Target, the probable chemoreceptor glutamine deamidase CheD of Pseudomonas syringae pv. syringae: MNTPVGVAEIVLGPGEVVFQTRPTRLRTLLGSCVAITFWHPWRRIGGMCHFMLPGRIRRHQPLDGRYADEAMEILIRHALANGTLPEEYQVKLFGGGEMFPAHRHDPHMRNVADSNVHAALALAEQNRLKLMAQDLGSTGHRSIIFDLWDGNVWVRHQPMEAMEKDAKQKNQRTAGR

Starting design, a 63-residue minibinder: MPEPPDDDTDEGPELVPNLLFAYLFSPNREKAGPELRRELRYLAEGREERRRNRPPLRRARDR

Modelled complex:
Amino acid sequence: MNTPVGVAEIVLGPGEVVFQTRPTRLRTLLGSCVAITFWHPWRRIGGMCHFMLPGRIRRHQPLDGRYADEAMEILIRHALANGTLPEEYQVKLFGGGEMFPAHRHDPHMRNVADSNVHAALALAEQNRLKLMAQDLGSTGHRSIIFDLWDGNVWVRHQPMEAMEKDAKQKNQRTAGR
Amino acid sequence: MPEPPDDDTDEGPELVPNLLFAYLFSPNREKAGPELRRELRYLAEGREERRRNRPPLRRARDR
């Protein structure tokens, strides 16, 4: 592990948005929520959010990072406040995993994870961001580590335990045992 | 080639808010309830088992 000496480490909870101008490790844990990462490759600054829902009907002050559109705006405001343009950042998207996959074959059920994925992709397009990578959808949770000194984002993706158990149960049933 | 961070954090307890949030926003809580109970039992039973079964950290690939 080659973490630079004196590096801050920040864990983002749901709804938090962080932007740093020094070497920092940013961490978050995502289920159905989505993280957006911003990284400026020349300045080596950037930030991350952890939004929970696509948006709300009426915007309220102050901006609230629990909502995708507001979290994106907070990140863009930080970029502008640092004398940079959003299009200069490398952007990556993570999360939006279905936590209860038994419902995903029901066409009448809305899925908050899918709604968040759609919102993140739409916001990146609307803001003309340089989307460099994505790890979105599927099932289960993701652990994210974002290192500002080199721009790497590390992802651990754990599928839901119920899905693994269901697959084993189906295999045992089909074997006629 | 950079190596993944050495991360031995037990994220099991941190999953509880994620599971509860997803349950509350589930379109069919009757179907989600049994899965929620199973996942909560899994989280309560064993940190060592969860750590042993964790997938590795992987670098997100740039385009």
């Amino acid at each position: 592990m080659n973490t630079p000496v004196g590096v801050a480490e920040i864990v983002l909870g749901p709804g938090e948005v962080v932007f740093q101008t020094r070497p920092t490790r940013l961490r978050t844990l995502l289920g159905s929520c989505v993280a957006i990462t911003f990284w400026h490759p020349w300045r080596r600054i950037g930030g991350m959010c952890h939004f929970m829902l696509p948006g709300r009907i009426r915007r309220h002050q102050p901006l609230d990072g629990r909502y995708a559109d507001e979290a994106m705006e907070i990140l863009i405001r930080h970029a502008l406040a640092n004398g940079t343009l959003p299009e200069e950042y490398q952007v990556k998207l993570f999360g939006g995993g279905e936590m209860f996959p038994a419902h995903r074959h029901d066409p009448h059920m809305r899925n908050v994870a899918d709604s968040n994925v759609h919102a993140a992709l739409a916001l990146a397009e609307q803001n003309r961001l340089k989307l460099m990578a994505q790890d979105l959808g599927s099932t289960g949770h993701r652990s994210i580590i974002f290192d500002l000194w080199d721009g790497n984002v590390w992802v651990r993706h754990q599928p839901m335990e119920a899905m693994e158990k269901d697959a084993k149960q189906k295999n045992q049933r089909t074997a006629g045992r | 080639m950079p190596e993944p961070p050495d991360d031995d954090t037990d994220e099991g307890p941190e999953l509880v808010p994620n599971l509860l949030f997803a349950y509350l926003f589930s379109p069919n809580r009757e179907k989600a309830g049994p899965e929620l109970r199973r996942e909560l039992r899994y989280l309560a039973e064993g940190r060592e088992e969860r750590r042993r079964n964790r997938p590795p950290l992987r670098r997100a690939r740039d385009r």

The binder's first two helices lie against a largely nonpolar surface that includes CheD's Leu29, Met52, Leu53, Met99 and Phe100. Its acidic N-terminal loop meets CheD's Arg27 and Arg156, while its C-terminal tail follows the target strand from Val153 to Arg156. However plausible they look, all structures and binding effects here are computed, and none is measured.

Each candidate is made from the parent sequence, the best design so far, and replaces it only if predicted to bind better.

## Candidate 1

Is the variant with Ser26→Leu, Ala32→Val and Glu35→Phe expected to keep, gain or lose binding?

It is likely to lose binding. All three new side chains touch CheD's Phe100, and binder Phe35 also reaches target Met99, Pro101 and Met160. However, binder Leu36 leaves target Phe100, so the added bulk may compete for a surface already covered.

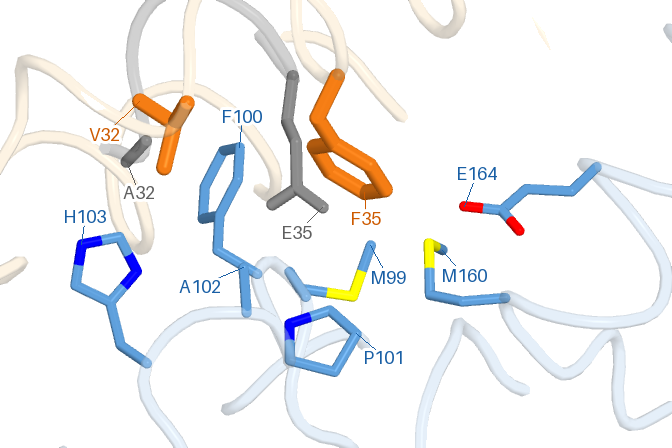
Glu35→Phe and Ala32→Val near target Phe100 and His103, with old side chains gray, new ones orange and target residues blue. In every panel, a dashed line is a polar contact in that particular model; a bond that most other predictions lack is treated as absent in the text.

## Candidate 2

Is it true that Asn18→Gln and Glu39→Phe would leave binding unaffected?

No, predicted binding rises sharply, and this becomes the parent sequence. In the first helix, the longer Gln18 keeps asparagine's hydrogen bond to the backbone of CheD's Gly31 and adds one to that of Leu29. In the second, Glu39 touches only target Met160, whereas Phe39 also reaches CheD's Phe100, Met163 and Glu164. An aromatic ring plausibly suits this methionine-rich patch, but neither mutation is tested alone.

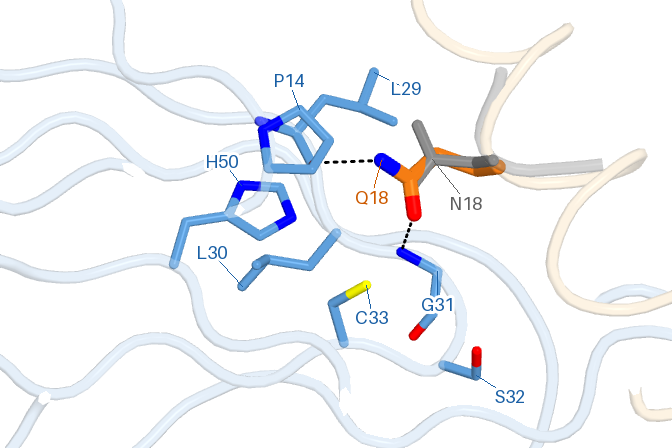
Asn18→Gln beside target Leu29, Leu30 and Gly31.

## Candidate 3

Do Lys31→Val, Tyr42→Trp and Arg58→Phe leave affinity intact?

No, modelled affinity drops steeply. Binder Tyr42 lies against CheD's Met163, Asp166, Ala167 and Lys170. Tryptophan gives up the last two, although it reaches target His141 and hydrogen-bonds to Asp166. Binder Val31 trades target His103 for Ala102, and position 58 keeps its backbone bond. A poorer fit along the target helix may contribute.

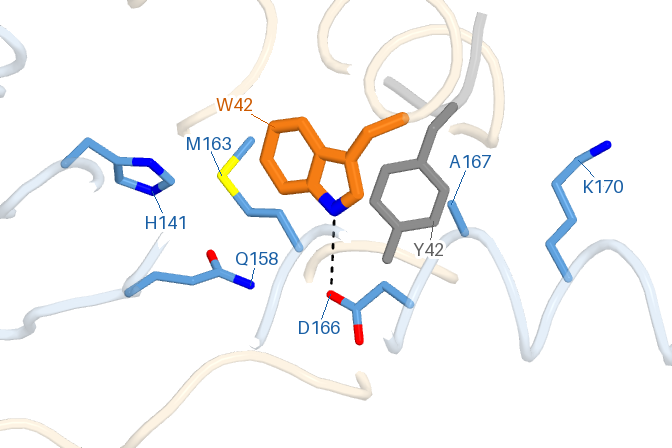
Tyr42→Trp among target His141, Met163, Asp166 and Lys170.

## Candidate 4

Is binding preserved, improved or reduced following Leu19→Val and Pro56→Leu?

It is predicted to be greatly reduced. Binder position 19 switches from CheD's Met99 to Phe100, while position 56 only grazes the target either way. Valine's shorter reach and lower helix propensity may matter, but the contacts hardly explain so large a loss.

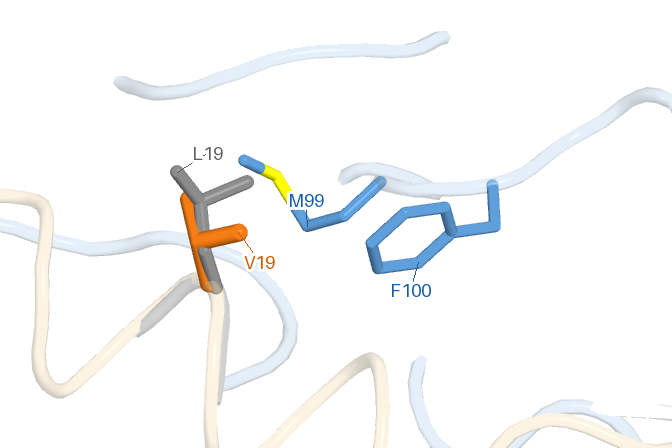
Leu19→Val next to target Met99 and Phe100.

## Candidate 5

Pro5→Trp with Phe39→Glu: good idea or bad idea for binding?

Bad idea; computed binding falls a long way. Binder Pro5 rests on CheD's Arg25, Ile145 and Trp154, and tryptophan loses the two nonpolar partners. Binder Glu39 retains only target Met160 and brings a negative charge near CheD's Glu164. Both mutations shed hydrophobic contact, so either could be responsible.

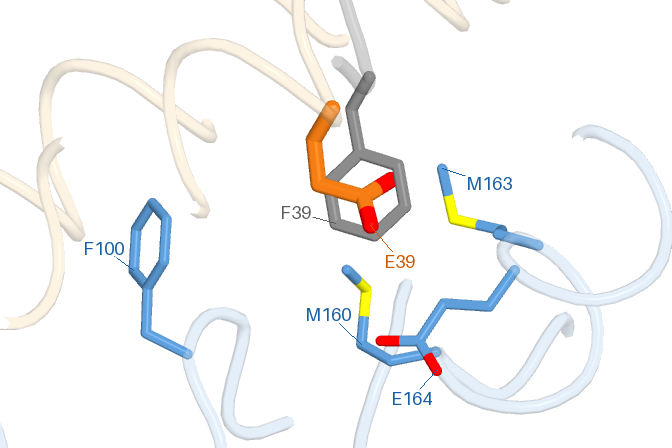
Phe39→Glu facing target Phe100, Met160, Met163 and Glu164.

## Candidate 6

True or false: relative to the parent sequence, Gln18→His and Asp62→Pro would favor binding?

False; they are expected to disfavor it. Binder His18 still bonds to the backbone of CheD's Leu29 but loses Gly31. In the tail, proline removes Asp62's salt bridge to target Lys92. Either lost polar link could explain the decline.

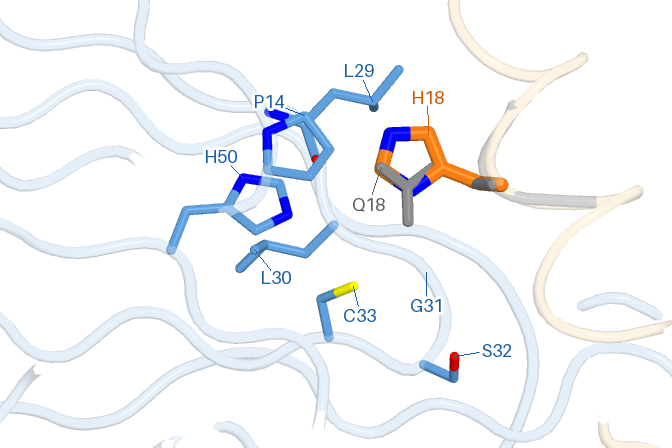
Gln18→His near target Leu29, Leu30 and Gly31.

## Candidate 7

Should the variant with Asn53→Lys and Arg63→Val keep, gain or lose binding?

It is predicted to lose binding. Binder Lys53 stays beside CheD's Asp166 but drops asparagine's hydrogen bond and forms no salt bridge, which may be the cost. Binder Val63 preserves the backbone bond to target Met132.

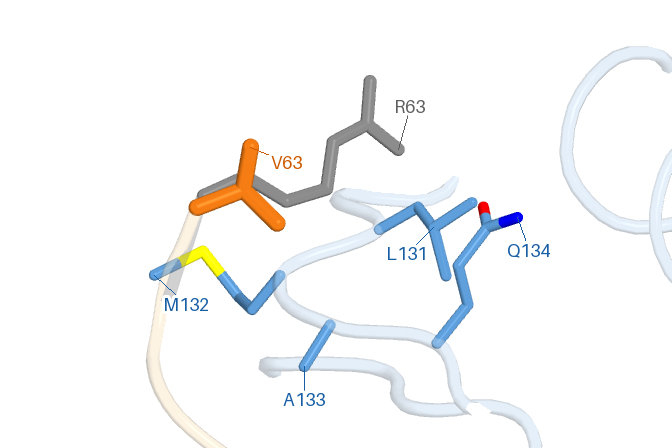
Arg63→Val alongside target Leu131, Met132 and Ala133.

## Candidate 8

Is it true that Gln18→Leu and Phe25→Gln would leave binding unaffected?

Yes, predicted binding is essentially unaffected, so the parent sequence stays. Binder Leu18 cannot make glutamine's side-chain hydrogen bonds but still touches CheD's Leu29 and Leu30. Binder Gln25 keeps target Val112 and loses Leu53. Apparently neither those bonds nor the ring at 25 is indispensable.

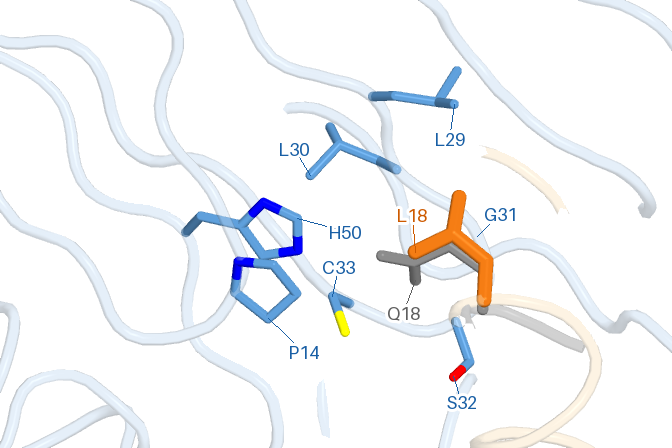
Gln18→Leu beside target Leu29, Leu30 and Gly31.

## Candidate 9

Does affinity stay intact after Phe21→Glu and Phe39→Ser?

No, computed affinity drops heavily. Binder Phe21 covers CheD's Cys33, Met52 and Leu53, of which glutamate keeps only Met52. The small Ser39 merely brushes target Met160. Uncovering two nonpolar patches at once is the likely cause.

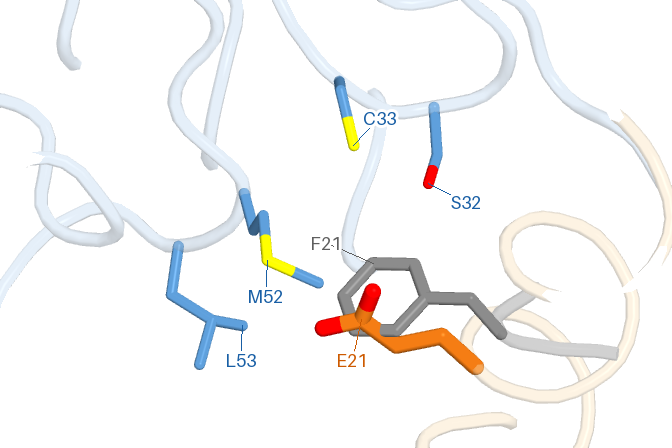
Phe21→Glu near target Cys33, Met52 and Leu53.

## Candidate 10

Do Leu15→Ser and Ala22→Thr preserve, improve or reduce binding?

They reduce predicted binding. Serine loses binder Leu15's contacts with CheD's His141 and Met163. Binder position 22 moves from target Met99 and Phe100 to Leu29, and the whole binder shifts. The first helix may need a large side chain at 15, a small one at 22, or both to stay seated.

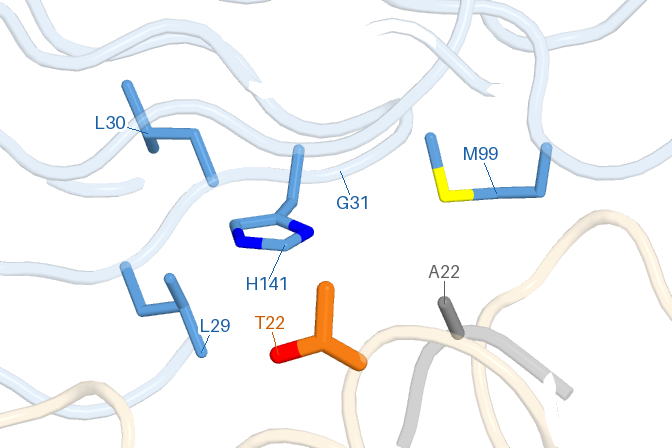
Ala22→Thr near target Leu29 and Met99, with the old binder overlaid on the new pose.

## Candidate 11

Is Phe39→Glu with Tyr42→Arg a good or bad idea for binding?

Neither, really: modelled binding holds steady, and the parent sequence stays. Binder Glu39 keeps only CheD's Met160, and binder Arg42 only CheD's Met163. These thinner contacts do not explain the tie. Arginine might offset the added negative charge; in any case, Phe39 appears replaceable in this combination.

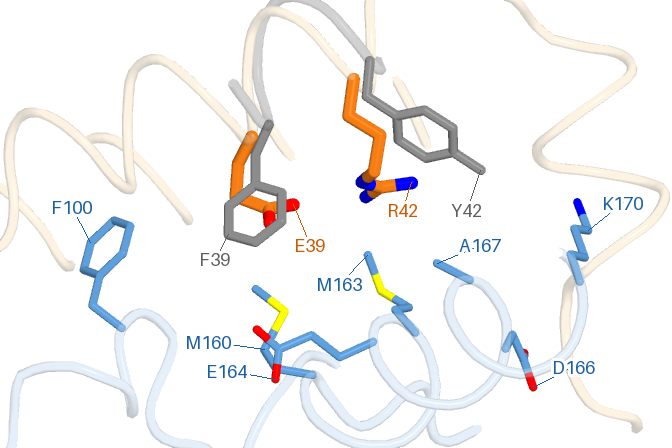
Phe39→Glu and Tyr42→Arg facing target Met160, Met163, Glu164 and Asp166.

## Candidate 12

True or false: Phe25→Met, Gly46→His and Arg59→Pro would improve on the parent sequence?

True; predicted binding improves, and all three are carried forward. Binder His46 rests against CheD's Lys170, which glycine scarcely reaches. Binder Met25 keeps target Val112 but not Leu53, and binder Pro59 keeps target Trp154 but not Asn152. Next door, binder Arg58 gains a salt bridge to CheD's Asp135. Proline may stiffen the tail usefully, though the credit cannot be divided.

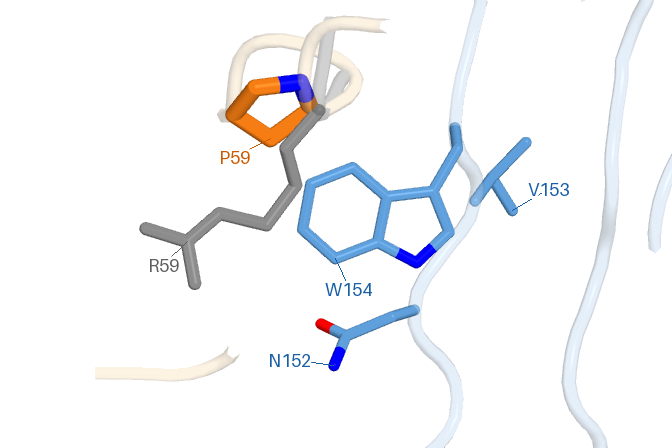
Arg59→Pro along target Asn152, Val153 and Trp154.

## Candidate 13

With Gln18→Glu and Lys31→Glu, is the binder expected to keep, gain or lose binding?

It is likely to keep it, and neither mutation is adopted. Binder Glu18 has glutamine's reach, retaining the bond to the backbone of CheD's Gly31 and adding one to His50. Binder position 31 exchanges target His103 for His105, with no net benefit from the pair.

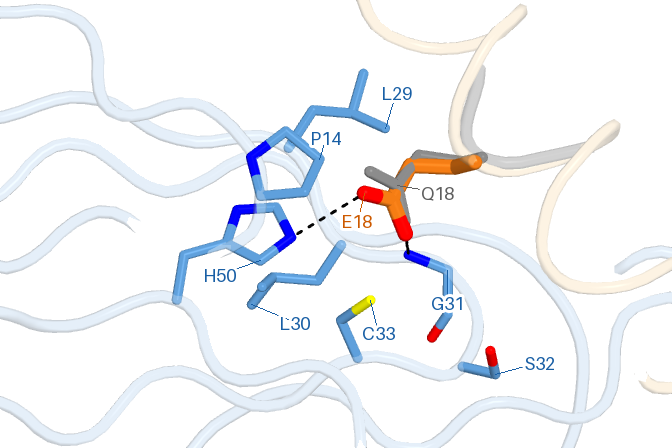
Gln18→Glu among target Gly31, Cys33 and His50.

## Candidate 14

Would Pro17→Ala and Leu43→Ile leave binding unaffected?

No, computed binding rises, making this the parent sequence. The contacts offer little explanation: binder position 17 has no lasting target contact either way, and position 43 touches CheD's Met163 as before. Removing a proline may steady the first helix, since alanine can donate a backbone hydrogen bond and proline cannot.

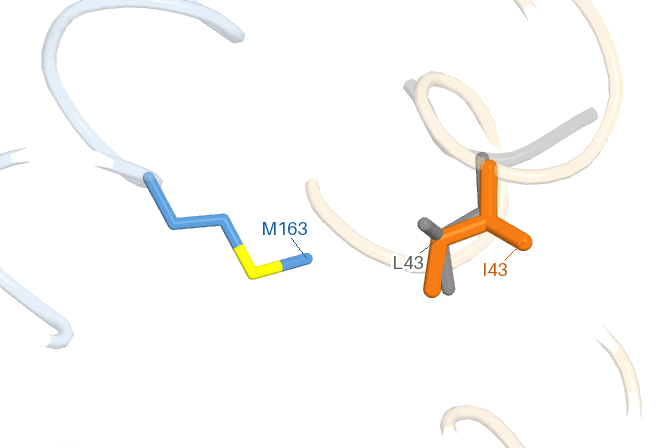
Leu43→Ile next to target Met163.

## Candidate 15

Do Pro4→Glu and Phe21→Glu leave affinity intact?

No, predicted affinity drops. Binder position 4 still touches CheD's Trp154, but binder Glu21 again loses target Cys33 and Leu53. Both candidates carrying this glutamate fare worse, suggesting that a charge is a poor substitute for the ring.

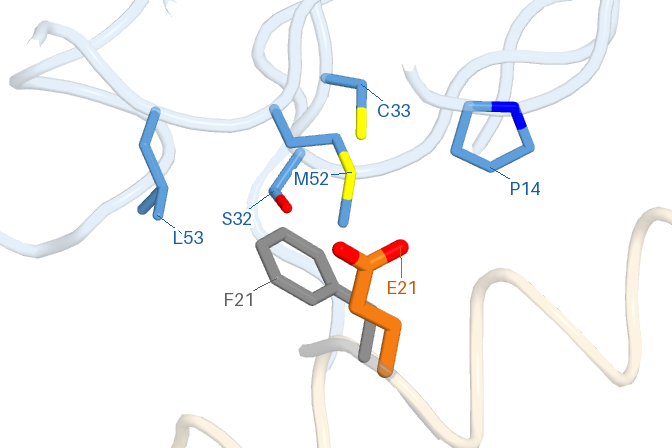
Phe21→Glu facing target Cys33, Met52 and Leu53.

## Candidate 16

Is binding preserved, improved or reduced after Glu49→Ile and Leu57→Asp?

Modelled binding is much reduced. Binder Leu57 nestles against CheD's Ile145, Trp154, Val155 and Arg156, whereas the short, charged aspartate only skims the last two. Binder position 49 also loses target Lys170. The tail has probably lost a hydrophobic anchor.

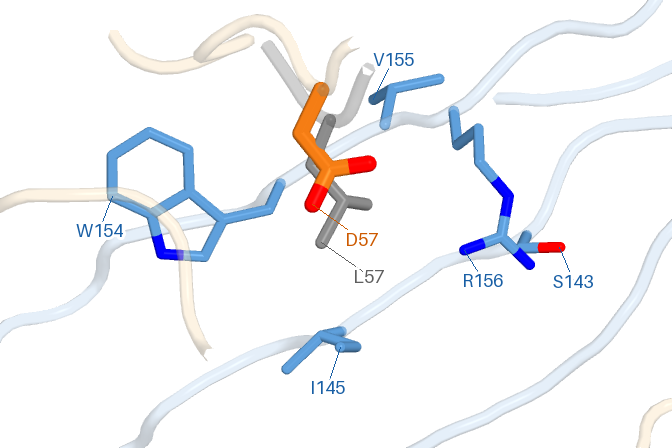
Leu57→Asp beside target Ile145, Trp154 and Arg156.

## Candidate 17

Ala60→Asp with Asp62→Ile: good or bad for binding?

Neither; predicted binding holds steady, and the parent sequence remains. Binder Asp60 keeps alanine's contact with CheD's Phe94 and backbone bond to Val153, and adds a salt bridge to target Lys92. Binder Arg58 loses its bridge to target Asp135, perhaps cancelling the gain. Position 62 stays peripheral.

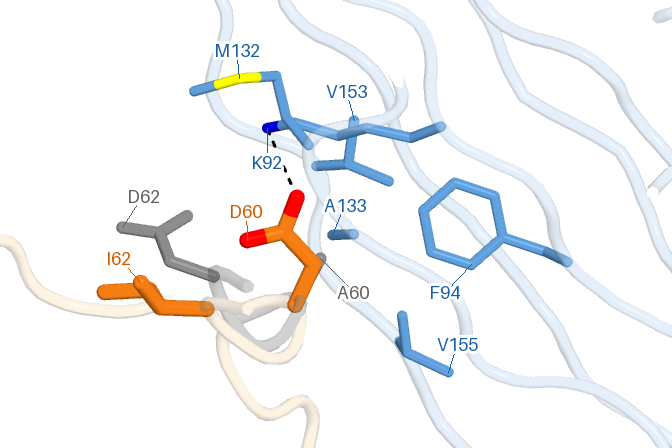
Ala60→Asp and Asp62→Ile near target Lys92, Phe94, Met132 and Val153.

## Candidate 18

True or false: relative to the parent sequence, Leu57→Glu and Asp62→Leu would favor binding?

False; they are predicted to weaken it. Binder Glu57 forms a salt bridge with CheD's Arg156 but abandons Ile145, Trp154 and Val155. Binder Leu62 gains a backbone bond to target Met132. These additions apparently cannot replace the nonpolar packing at 57.

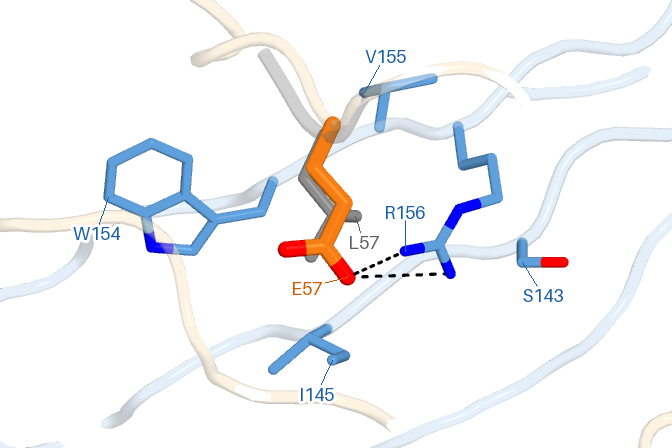
Leu57→Glu near target Ile145, Trp154 and Arg156.

## The resulting design

The best design is candidate 14, predicted to bind far better than the start. It carries Pro17→Ala, Asn18→Gln, Phe25→Met, Glu39→Phe, Leu43→Ile, Gly46→His and Arg59→Pro, and its interface is modelled with confidence.

Final sequence: MPEPPDDDTDEGPELVAQLLFAYLMSPNREKAGPELRRFLRYIAEHREERRRNRPPLRPARDR

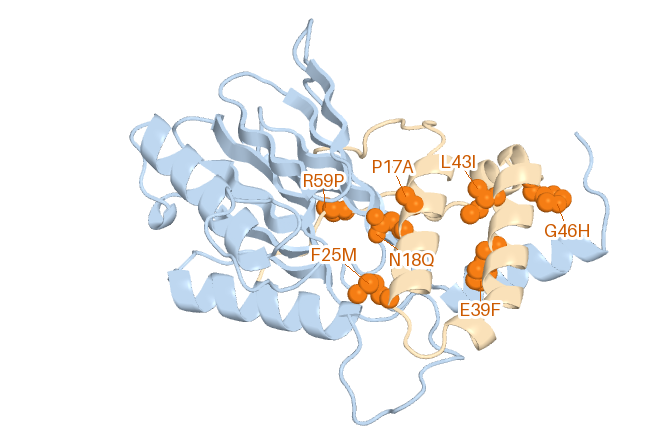
The final complex, with the target pale blue, the binder pale orange and side chains that differ from the start as orange spheres.

## What CheD wants from a binder

Because mutations come in groups, preferences at single positions are inferences. In the binder's first helix, the predictions favor leucines at 15 and 19, alanines at 17 and 22, and Phe21 over CheD's Cys33, Met52 and Leu53. Glutamine at 18 reaches the backbone of target Gly31, though glutamate and leucine are tolerated in the combinations tried.

Along CheD's helix from Met160 to Lys170, they favor binder Phe39, Tyr42, Ile43 and His46, with Glu39 plus Arg42 a comparable pairing. Around target Ile145 and Trp154, they favor nonpolar binder Pro5, Leu57 and Pro59. Binder Asp7 and Glu11 complement nearby target arginines, and backbone hydrogen bonds at 58, 60 and 63 secure the tail.

The predictions argue against acidic side chains at binder positions 21 and 57, shortening the leucines at 15 and 19, tryptophan at 5 or 42, and crowding more bulk around CheD's Phe100 from positions 26, 32 and 35 together.